Biochemist: The target is a probable chemoreceptor glutamine deamidase, CheD, from Acidobacteriota: MSLTLTQEKESYMNFKRKTQSFNPAVLPMEYLPRIAYASDDKHARHYLIPGKIFAAAQPFAISTIVGSSVALCLWDSDHGIGGANHFMLPAGPEESENATRYANVANPTLLRRMLDLGARLNTLGARIFGGSLPAVTFGNTGDSVGDRNVQVVTAFLQTNGIRLLQSEVGGTHGRKLVFHTDDGHAWWEQL

The starting minibinder is: FVDKLYLLYDFIESFGYLNDPDKYSEDEVRKILKKKFKGLSDKEIDLFVFFFKNRKILDEFLEKF

Predicted complex (target, then binder):
Amino acid sequence: MSLTLTQEKESYMNFKRKTQSFNPAVLPMEYLPRIAYASDDKHARHYLIPGKIFAAAQPFAISTIVGSSVALCLWDSDHGIGGANHFMLPAGPEESENATRYANVANPTLLRRMLDLGARLNTLGARIFGGSLPAVTFGNTGDSVGDRNVQVVTAFLQTNGIRLLQSEVGGTHGRKLVFHTDDGHAWWEQL
Amino acid sequence: FVDKLYLLYDFIESFGYLNDPDKYSEDEVRKILKKKFKGLSDKEIDLFVFFFKNRKILDEFLEKF
């Protein structure tokens, strides 16, 4: 398969740097997937692929794109540690290939990585993004994977006593987001 | 374009969780994808249909980004 099928990929959308006096806390989200913060002196960039998990004690800008999937972002305010997952389905076999695409694996795994880096449960805060509904009807049920994903992550946070600081869930559109592991700030936009 | 590929991957996973994708013809898949992903060219829709039917290939493709 030739890479020419990717010539419209984000990397060809040359992002013009409009960087004079720009406040990094208000970065325009439309530039995230390809160009975001490549020149940011404070934050290394990490592009979080669906089904993966990333956590760091160094300053990272984690970017990802969610639809009915959910990104759980955890931040320890006392230790400056942050991480995120991007789970796609509410439950699945723990022994399967790429099991971190399931919430029942991804959420405990993210928490374990945060704790291994030195985070504490009582200083963790969470932000969640995603859980959008499909724009088209398929199948005979009213079931929504997006709603189920939100339900399972919310229950996970409640069970572990983790404070929910921000919830941008539901709707019918995808979201692009950036999350900073050190200060816990997040930005998002509708796709 | 890449943003939509991540949303396609997400859609394939959620669709397969609730439905049997093998019960849908290529024409049915094309109609579904056109409704889900507005503004794609015919060639882009062809690529999306291909990835819908070959999600392992899409997974490998996205891991390169």
């Amino acid at each position: 398969m030739s890479l020419t099928l990717t010539q419209e990929k984000e990397s060809y959308m040359n992002f013009k740097r409009k960087t004079q006096s720009f406040n990094p806390a208000v970065l325009p989200m439309e530039y995230l997937p390809r160009i975001a913060y490549a020149s940011d002196d404070k934050h290394a960039r990490h592009y979080l692929i669906p089904g993966k998990i990333f956590a760091a004690a160094q300053p990272f800008a984690i970017s990802t794109i969610v639809g009915s999937s959910v990104a759980l972002c955890l931040w320890d305010s006392d230790h400056g540690i942050g991480g995120a997952n991007h789970f796609m389905l509410p439950a699945g076999p723990e022994e399967s290939e790429n099991a971190t695409r399931y919430a029942n694996v991804a959420n405990p795994t993210l928490l374990r990585r945060m704790l291994d880096l030195g985070a504490r449960l009582n200083t963790l805060g969470a932000r969640i993004f995603g859980g959008s509904l499909p724009a088209v009807t398929f199948g005979n049920t009213g079931d929504s994977v997006g709603d189920r994903n939100v339900q399972v992550v919310t229950a996970f946070l409640q069970t572990n006593g983790i404070r929910l600081l921000q919830s941008e869930v539901g709707g019918t559109h995808g979201r692009k987001l950036v999350f900073h592991t050190d200060d816990g700030h997040a930005w998002w936009e509708q796709l | 374009f890449v943003d939509k590929l991540y949303l396609l991957y997400d859609f394939i996973e959620s669709f397969g969780y609730l439905n049997d994708p093998d019960k849908y013809s290529e024409d049915e898949v094309r109609k579904i994808l056109k409704k889900k992903f507005k503004g794609l060219s015919d060639k882009e829709i062809d690529l999306f249909v291909f990835f819908f039917k070959n999600r392992k290939i899409l997974d490998e493709f996205l891991e390169k980004f």

Where does it sit?

Structural biologist: Its first helix lies across the target's Ile65, the Gly67–Ser69 loop, Met88, Phe138 and Val145. All structures and binding changes here are computed predictions, not measurements.

Biochemist: Val2, in the binder's first helix, has no steady target contact. Is the Val2Ile mutant predicted to bind more strongly?

Structural biologist: No, it appears comparable, so Val2 stays. The binder shifts and isoleucine reaches the target's Phe22, to no evident benefit.

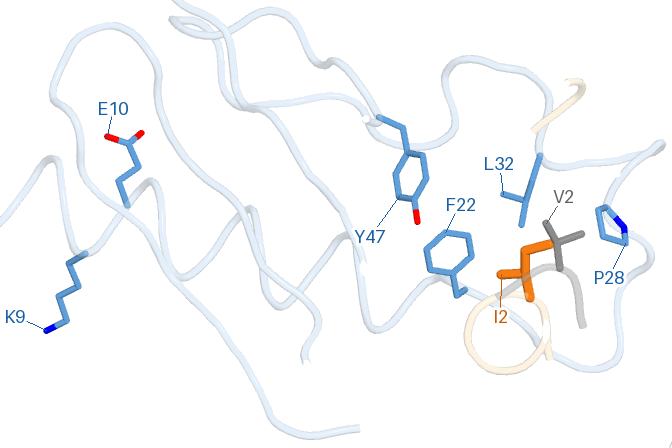
Val2Ile near the target's Phe22 and Tyr47, with the old side chain gray, the new one orange and target residues blue. These views use one predicted model apiece and draw its polar contacts as dashes; some don't hold up in repeat predictions, and the text doesn't count them.

Biochemist: Binder Tyr17 rests against the target's Leu89, Pro90 and Val145; Phe50, in helix three, has no steady partner. Does Tyr17Arg with Phe50Trp give a firmer hold?

Structural biologist: No, a looser one is predicted, with no reliable placement. Charged arginine may suit that nonpolar patch poorly, though either swap could be responsible.

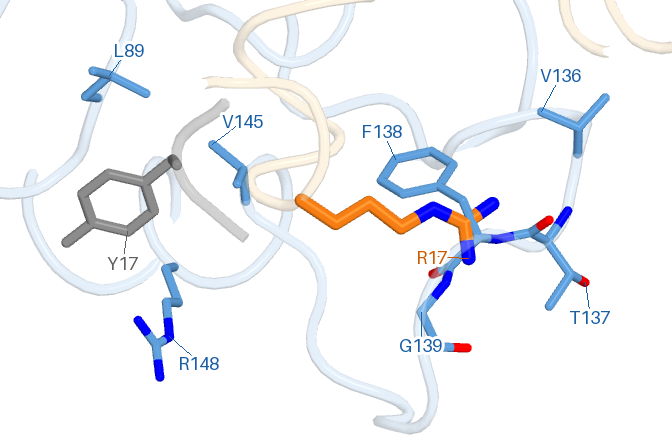
Tyr17Arg, overlaid on the earlier pose, near the target's Leu89 and Val145.

Biochemist: What about Tyr17Met with Leu62Asp, in helix four, where the leucine only grazes the target's Ile49?

Structural biologist: Predicted binding drops, and the placement is again uncertain. Methionine is nonpolar, so perhaps the ring matters, unless the new charge is to blame.

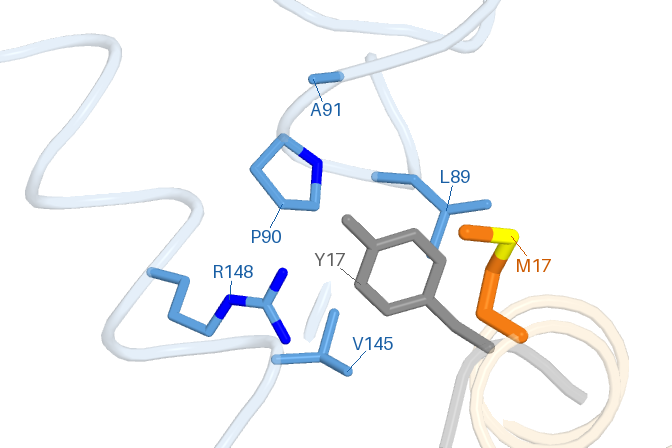
Tyr17Met near the target's Leu89, Pro90 and Val145.

Biochemist: Binder Asp3 touches the target's Pro33 and Ile65 and salt-bridges its Lys176; Phe11 meets its Phe138. Which binds more tightly, the Asp3Gly, Phe11Met mutant or the starting design?

Structural biologist: The starting design, by prediction; the mutant has no trustworthy pose. Removing both a carboxylate and an aromatic ring plausibly costs grip, and glycine can loosen a helix.

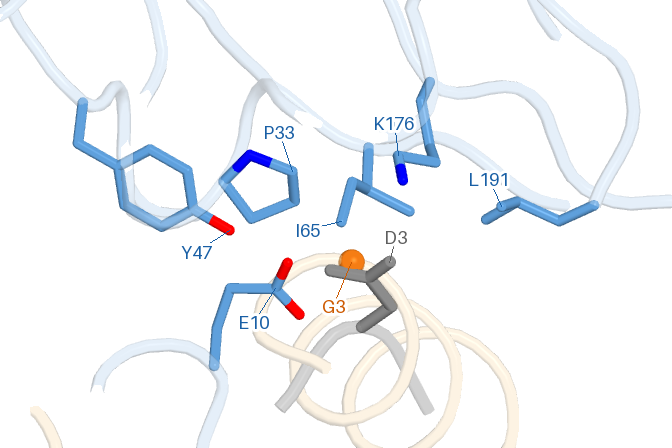
Asp3Gly, overlaid on the earlier pose, near the target's Ile65 and Lys176.

Biochemist: Lys36, in the binder's second helix, brushes the target's Leu133, Pro134 and Ala135. Is Lys36Gln predicted to bind more strongly?

Structural biologist: Yes, and it becomes the best design so far. Glutamine lies against Pro134 and hydrogen-bonds to the Ala135 backbone, so a shorter, neutral amide seems to suit this loop. The binder also shifts, and its Tyr17 gains a hydrogen bond to the target's Ala91 backbone.

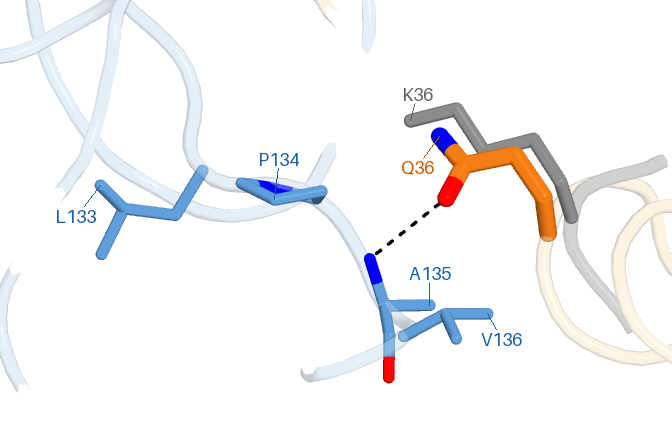
Lys36Gln beside the target's Pro134 and Ala135.

Biochemist: Binder Asp10 hydrogen-bonds to the target's Gly67–Ser69 backbone and both serine side chains; Leu18 touches its Val145. Does Asp10Asn with Leu18Met hold more firmly?

Structural biologist: No, less firmly in the prediction. Methionine still meets Val145, and binder Phe11 gains the target's Pro134, but asparagine bonds only to Ser69. The loop probably prefers a carboxylate, which can accept hydrogen bonds at both oxygens.

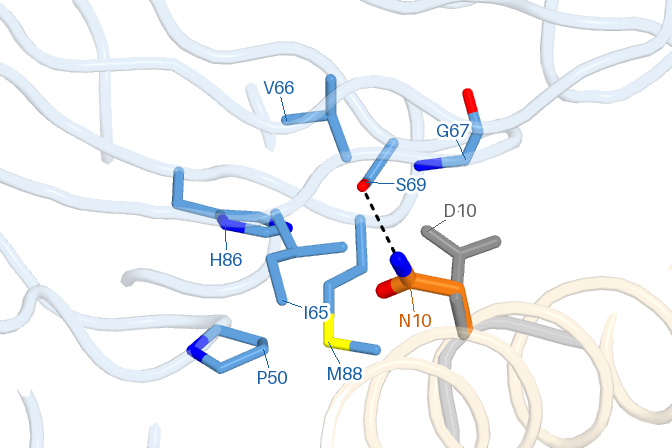
Asp10Asn near the target's Gly67 and Ser69, with the old binder overlaid on the new pose.

Biochemist: Binder Tyr9 lies against the target's Pro50 and Met88. What should Tyr9Ile do, together with Asp10Gly at the serine loop?

Structural biologist: Sharply diminish predicted binding, leaving no dependable pose. Glycine cannot replace the carboxylate's bonds, and losing the ring may compound that.

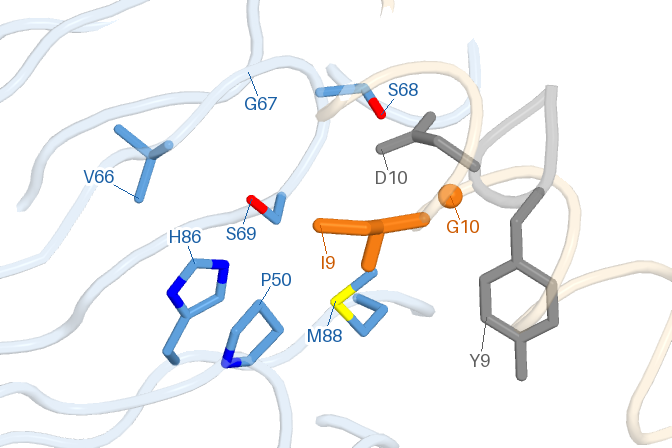
Tyr9Ile and Asp10Gly near the target's Pro50, Ser68, Ser69 and Met88.

Biochemist: Leu18Glu changes the binder's contact with target Val145, and Phe61Asn replaces a helix-four residue with no steady partner. Which binds more tightly, this mutant or the best design so far?

Structural biologist: The mutant is predicted to, so both swaps are kept. The pose shifts, glutamate still touches Val145, and Asn61 stays off the target. Those contacts don't explain the gain or apportion credit.

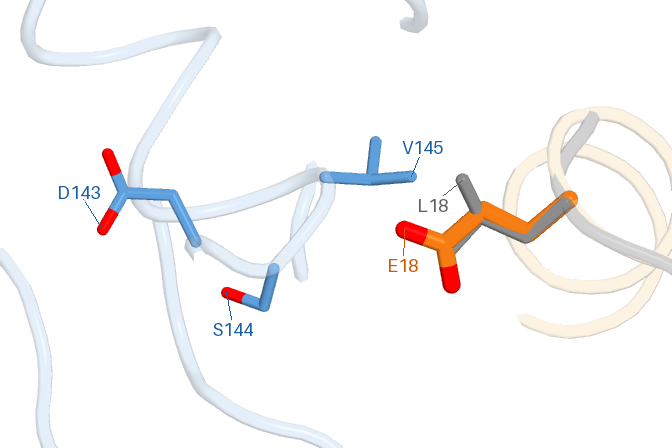
Leu18Glu near the target's Ser144 and Val145, with the old binder overlaid on the new pose.

Biochemist: The binder's terminal Phe65 makes no lasting target contact. Is Phe65Met predicted to bind more strongly?

Structural biologist: No, far more weakly. The binder moves and methionine meets the target's Arg17, which doesn't account for the loss.

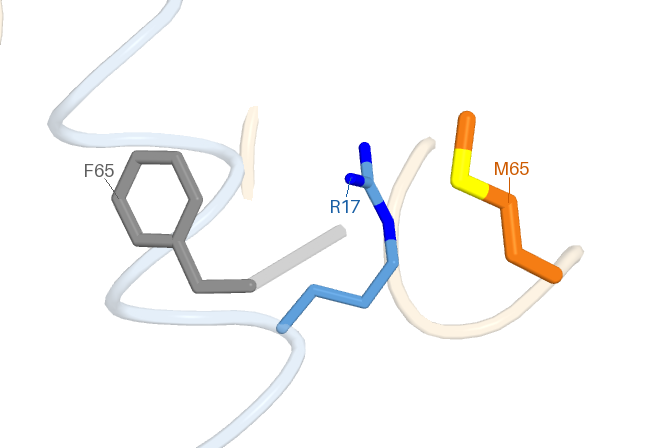
Phe65Met near the target's Arg17, with the old binder overlaid on the new pose.

Biochemist: Binder Glu13 touches the target's Met88 and salt-bridges its Arg101; Lys35, in helix two, leans on its Val136. Does Glu13Asp with Lys35Tyr tighten the hold?

Structural biologist: No, the predicted hold is much looser. Those contacts survive and others appear, but binder Tyr17 loses its bond to target Ala91. The shorter acid may pull the helix out of position, though Tyr35 could also be the cause.

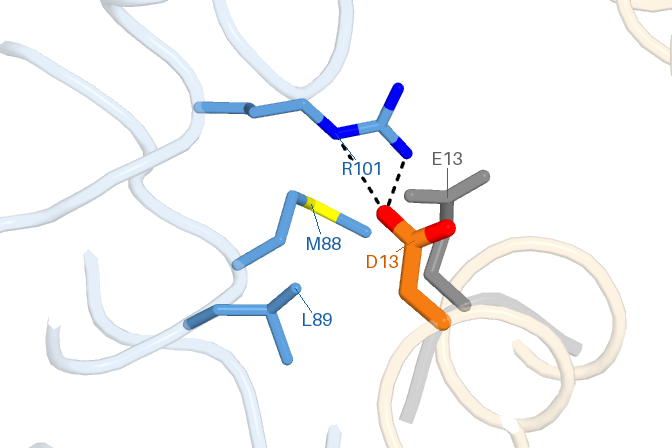
Glu13Asp near the target's Met88, Leu89 and Arg101.

Biochemist: Binder Phe15 sits against the target's Phe138. What is Phe15Leu likely to do?

Structural biologist: Greatly reduce predicted binding. Leucine still reaches Phe138, but the pose changes. Despite new contacts elsewhere, binder Tyr17 loses its bond to target Ala91, and Glu18 leaves target Val145. The larger ring may keep the helix seated.

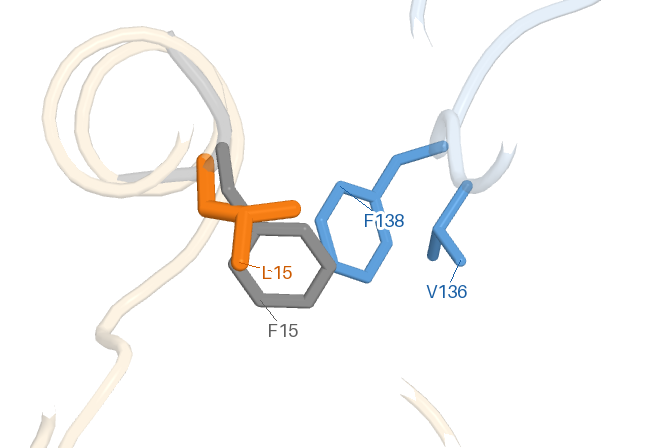
Phe15Leu near the target's Val136 and Phe138.

Biochemist: Tyr24, in a binder loop, now touches the target's Phe138; Leu47, in helix three, has no steady partner. Does the Tyr24Leu, Leu47Ile mutant or the best design so far bind more tightly?

Structural biologist: The mutant, according to the prediction, and both swaps carry forward. Neither new residue steadily touches the target, but binder Asp10 gains contact with target Met88. The benefit may be indirect, through the binder's own packing.

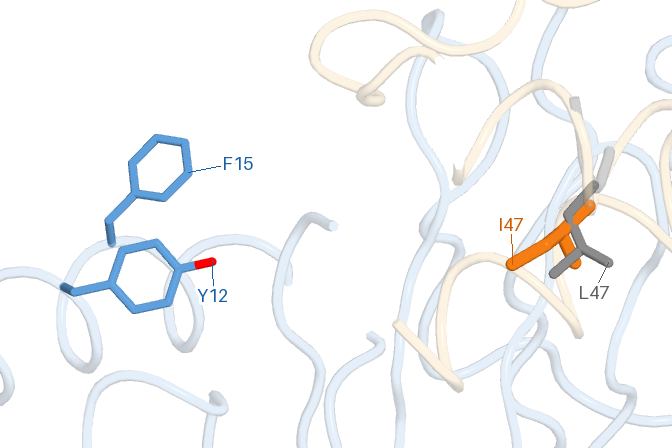
Leu47Ile with the target's Tyr12 and Phe15.

Biochemist: Binder Phe11 still meets target Phe138, and Glu13 target Met88 and Arg101. Is Phe11Trp with Glu13Ser predicted to bind more strongly?

Structural biologist: No, more weakly. Tryptophan meets the target's Pro134 instead, while serine only skims its Met88 and Leu89 and forms no salt bridge. Either loss could outweigh binder Gln36's added contacts with target Ala135 and Val136.

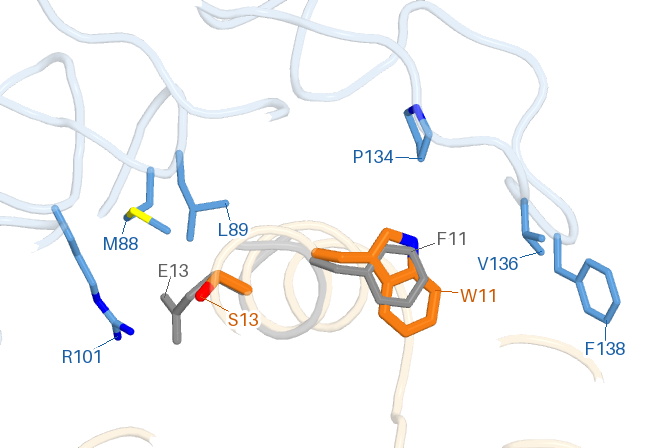
Phe11Trp and Glu13Ser near the target's Met88, Arg101, Pro134 and Phe138.

Biochemist: The binder's loop residue Asn19 now touches target Phe138, and Gln36 bonds to the target's Ala135 backbone. Does Asn19Ser with Gln36Pro hold more firmly?

Structural biologist: No, far less firmly in the model. Serine hardly reaches Phe138, proline makes no steady contact, and the binder moves, finding other contacts while its Lys35 leaves target Val136. Proline cannot donate a hydrogen bond and may distort helix two.

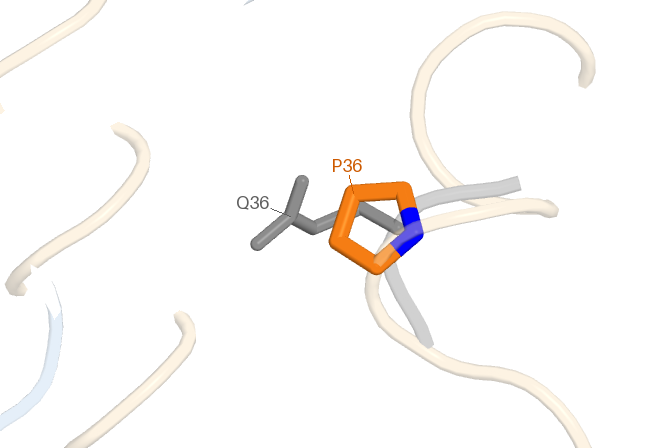
Gln36Pro, with the old binder overlaid on the new pose and no target residue near enough to draw.

Biochemist: Binder Asp10 bonds to the target's Ser68 and Ser69 and touches its Gly67 and Met88. What should Asp10Leu alone do?

Structural biologist: Cut predicted binding severely, with no credible placement. This isolates the position: leucine is similar in size but would leave the loop's hydrogen-bond donors unsatisfied.

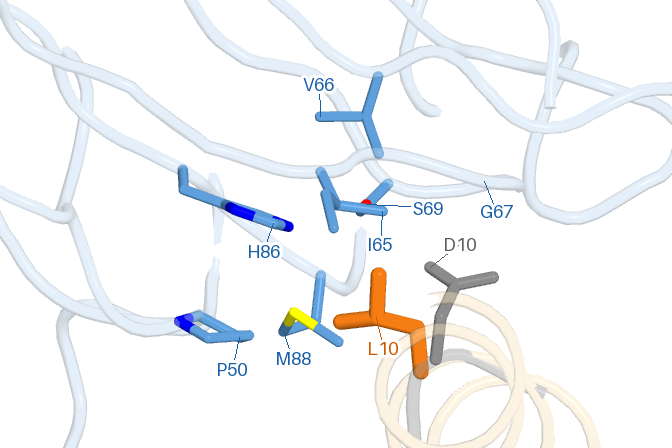
Asp10Leu, overlaid on the earlier pose, near the target's Gly67, Ser69 and Met88.

Biochemist: Binder Glu13 pairs with target Arg101, and Tyr17 covers target Leu89, Pro90 and Val145 while bonding to Ala91. Which binds more tightly, the Glu13Asp, Tyr17Phe mutant or the best design so far?

Structural biologist: The latter, by a wide predicted margin; the mutant's pose is uncertain. The missing hydroxyl may matter, but so may the shortened acid, which both Glu13Asp mutants share.

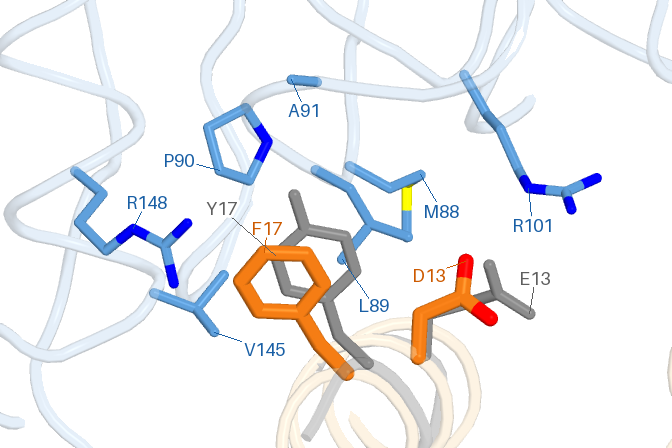
Glu13Asp and Tyr17Phe, overlaid on the earlier pose, near the target's Leu89, Ala91 and Arg101.

Biochemist: Binder Ser14 nestles against the target's Val145. Is Ser14Glu, with Asp10Ile at the serine loop, predicted to bind more strongly?

Structural biologist: No, much more weakly, and it cannot be placed reliably. Isoleucine's inability to bond with the loop could suffice, so glutamate's effect is unclear.

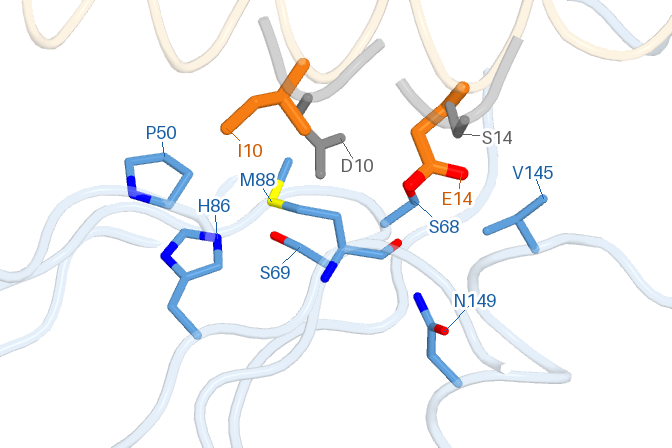
Asp10Ile and Ser14Glu, overlaid on the earlier pose, near the target's Ser68, Ser69 and Val145.

Biochemist: In the binder's first helix, Tyr6 contacts the target's Tyr47, Pro50 and Ile65, while Gly16 has no steady partner. Does Tyr6Lys with Gly16Ala hold more firmly?

Structural biologist: No, less firmly by prediction. Alanine stays off the target, and lysine keeps Tyr47 and Ile65 but loses Pro50. A broad ring probably covers this patch better, even though binder Asp10 gains a bond to the target's Gly67 backbone.

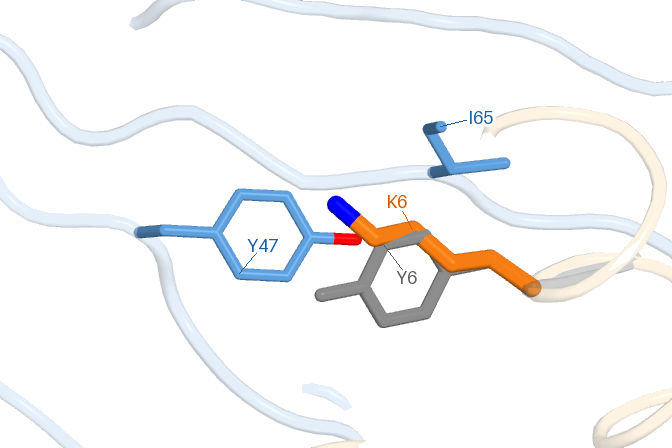
Tyr6Lys near the target's Tyr47 and Ile65, with the old binder overlaid on the new pose.

Biochemist: Which design comes out best overall?

Structural biologist: The one carrying Leu18Glu, Tyr24Leu, Lys36Gln, Leu47Ile and Phe61Asn: FVDKLYLLYDFIESFGYENDPDKLSEDEVRKILKKQFKGLSDKEIDIFVFFFKNRKILDENLEKF

It is predicted to bind far better than the starting design, with a confidently modelled interface in which its Glu18 also salt-bridges the target's Arg148.

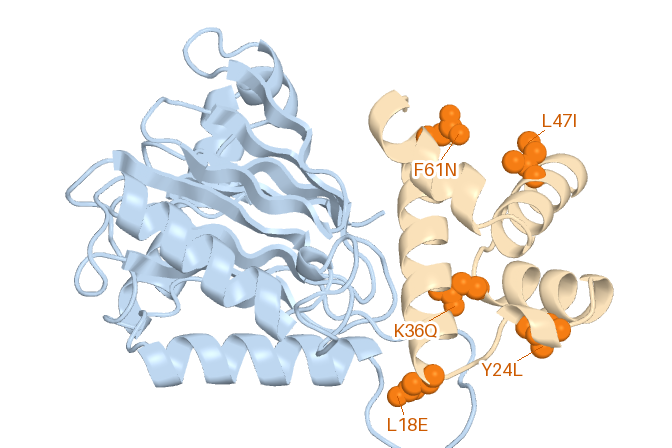
The final complex, with the target pale blue, the binder pale orange and side chains that differ from the start as orange spheres.

Biochemist: So what does this target want from a binder?

Structural biologist: The predictions favor a helix presenting aspartate at position 10 to the target's serine loop and phenylalanine at 15 to its Phe138, with glutamine at 36 reaching its Ala135 backbone. Single swaps support those choices.

Paired swaps suggest, less certainly, keeping binder tyrosines 6, 9 and 17 and Phe11 on nonpolar patches, and Asp3, Glu13 and Glu18 opposite the target's Lys176, Arg101 and Arg148. The predictions argue against losing the carboxylate at 10, shrinking side chains at 13 or 15, putting proline at 36, or assuming that a residue without target contacts, like binder Phe65, is free to change.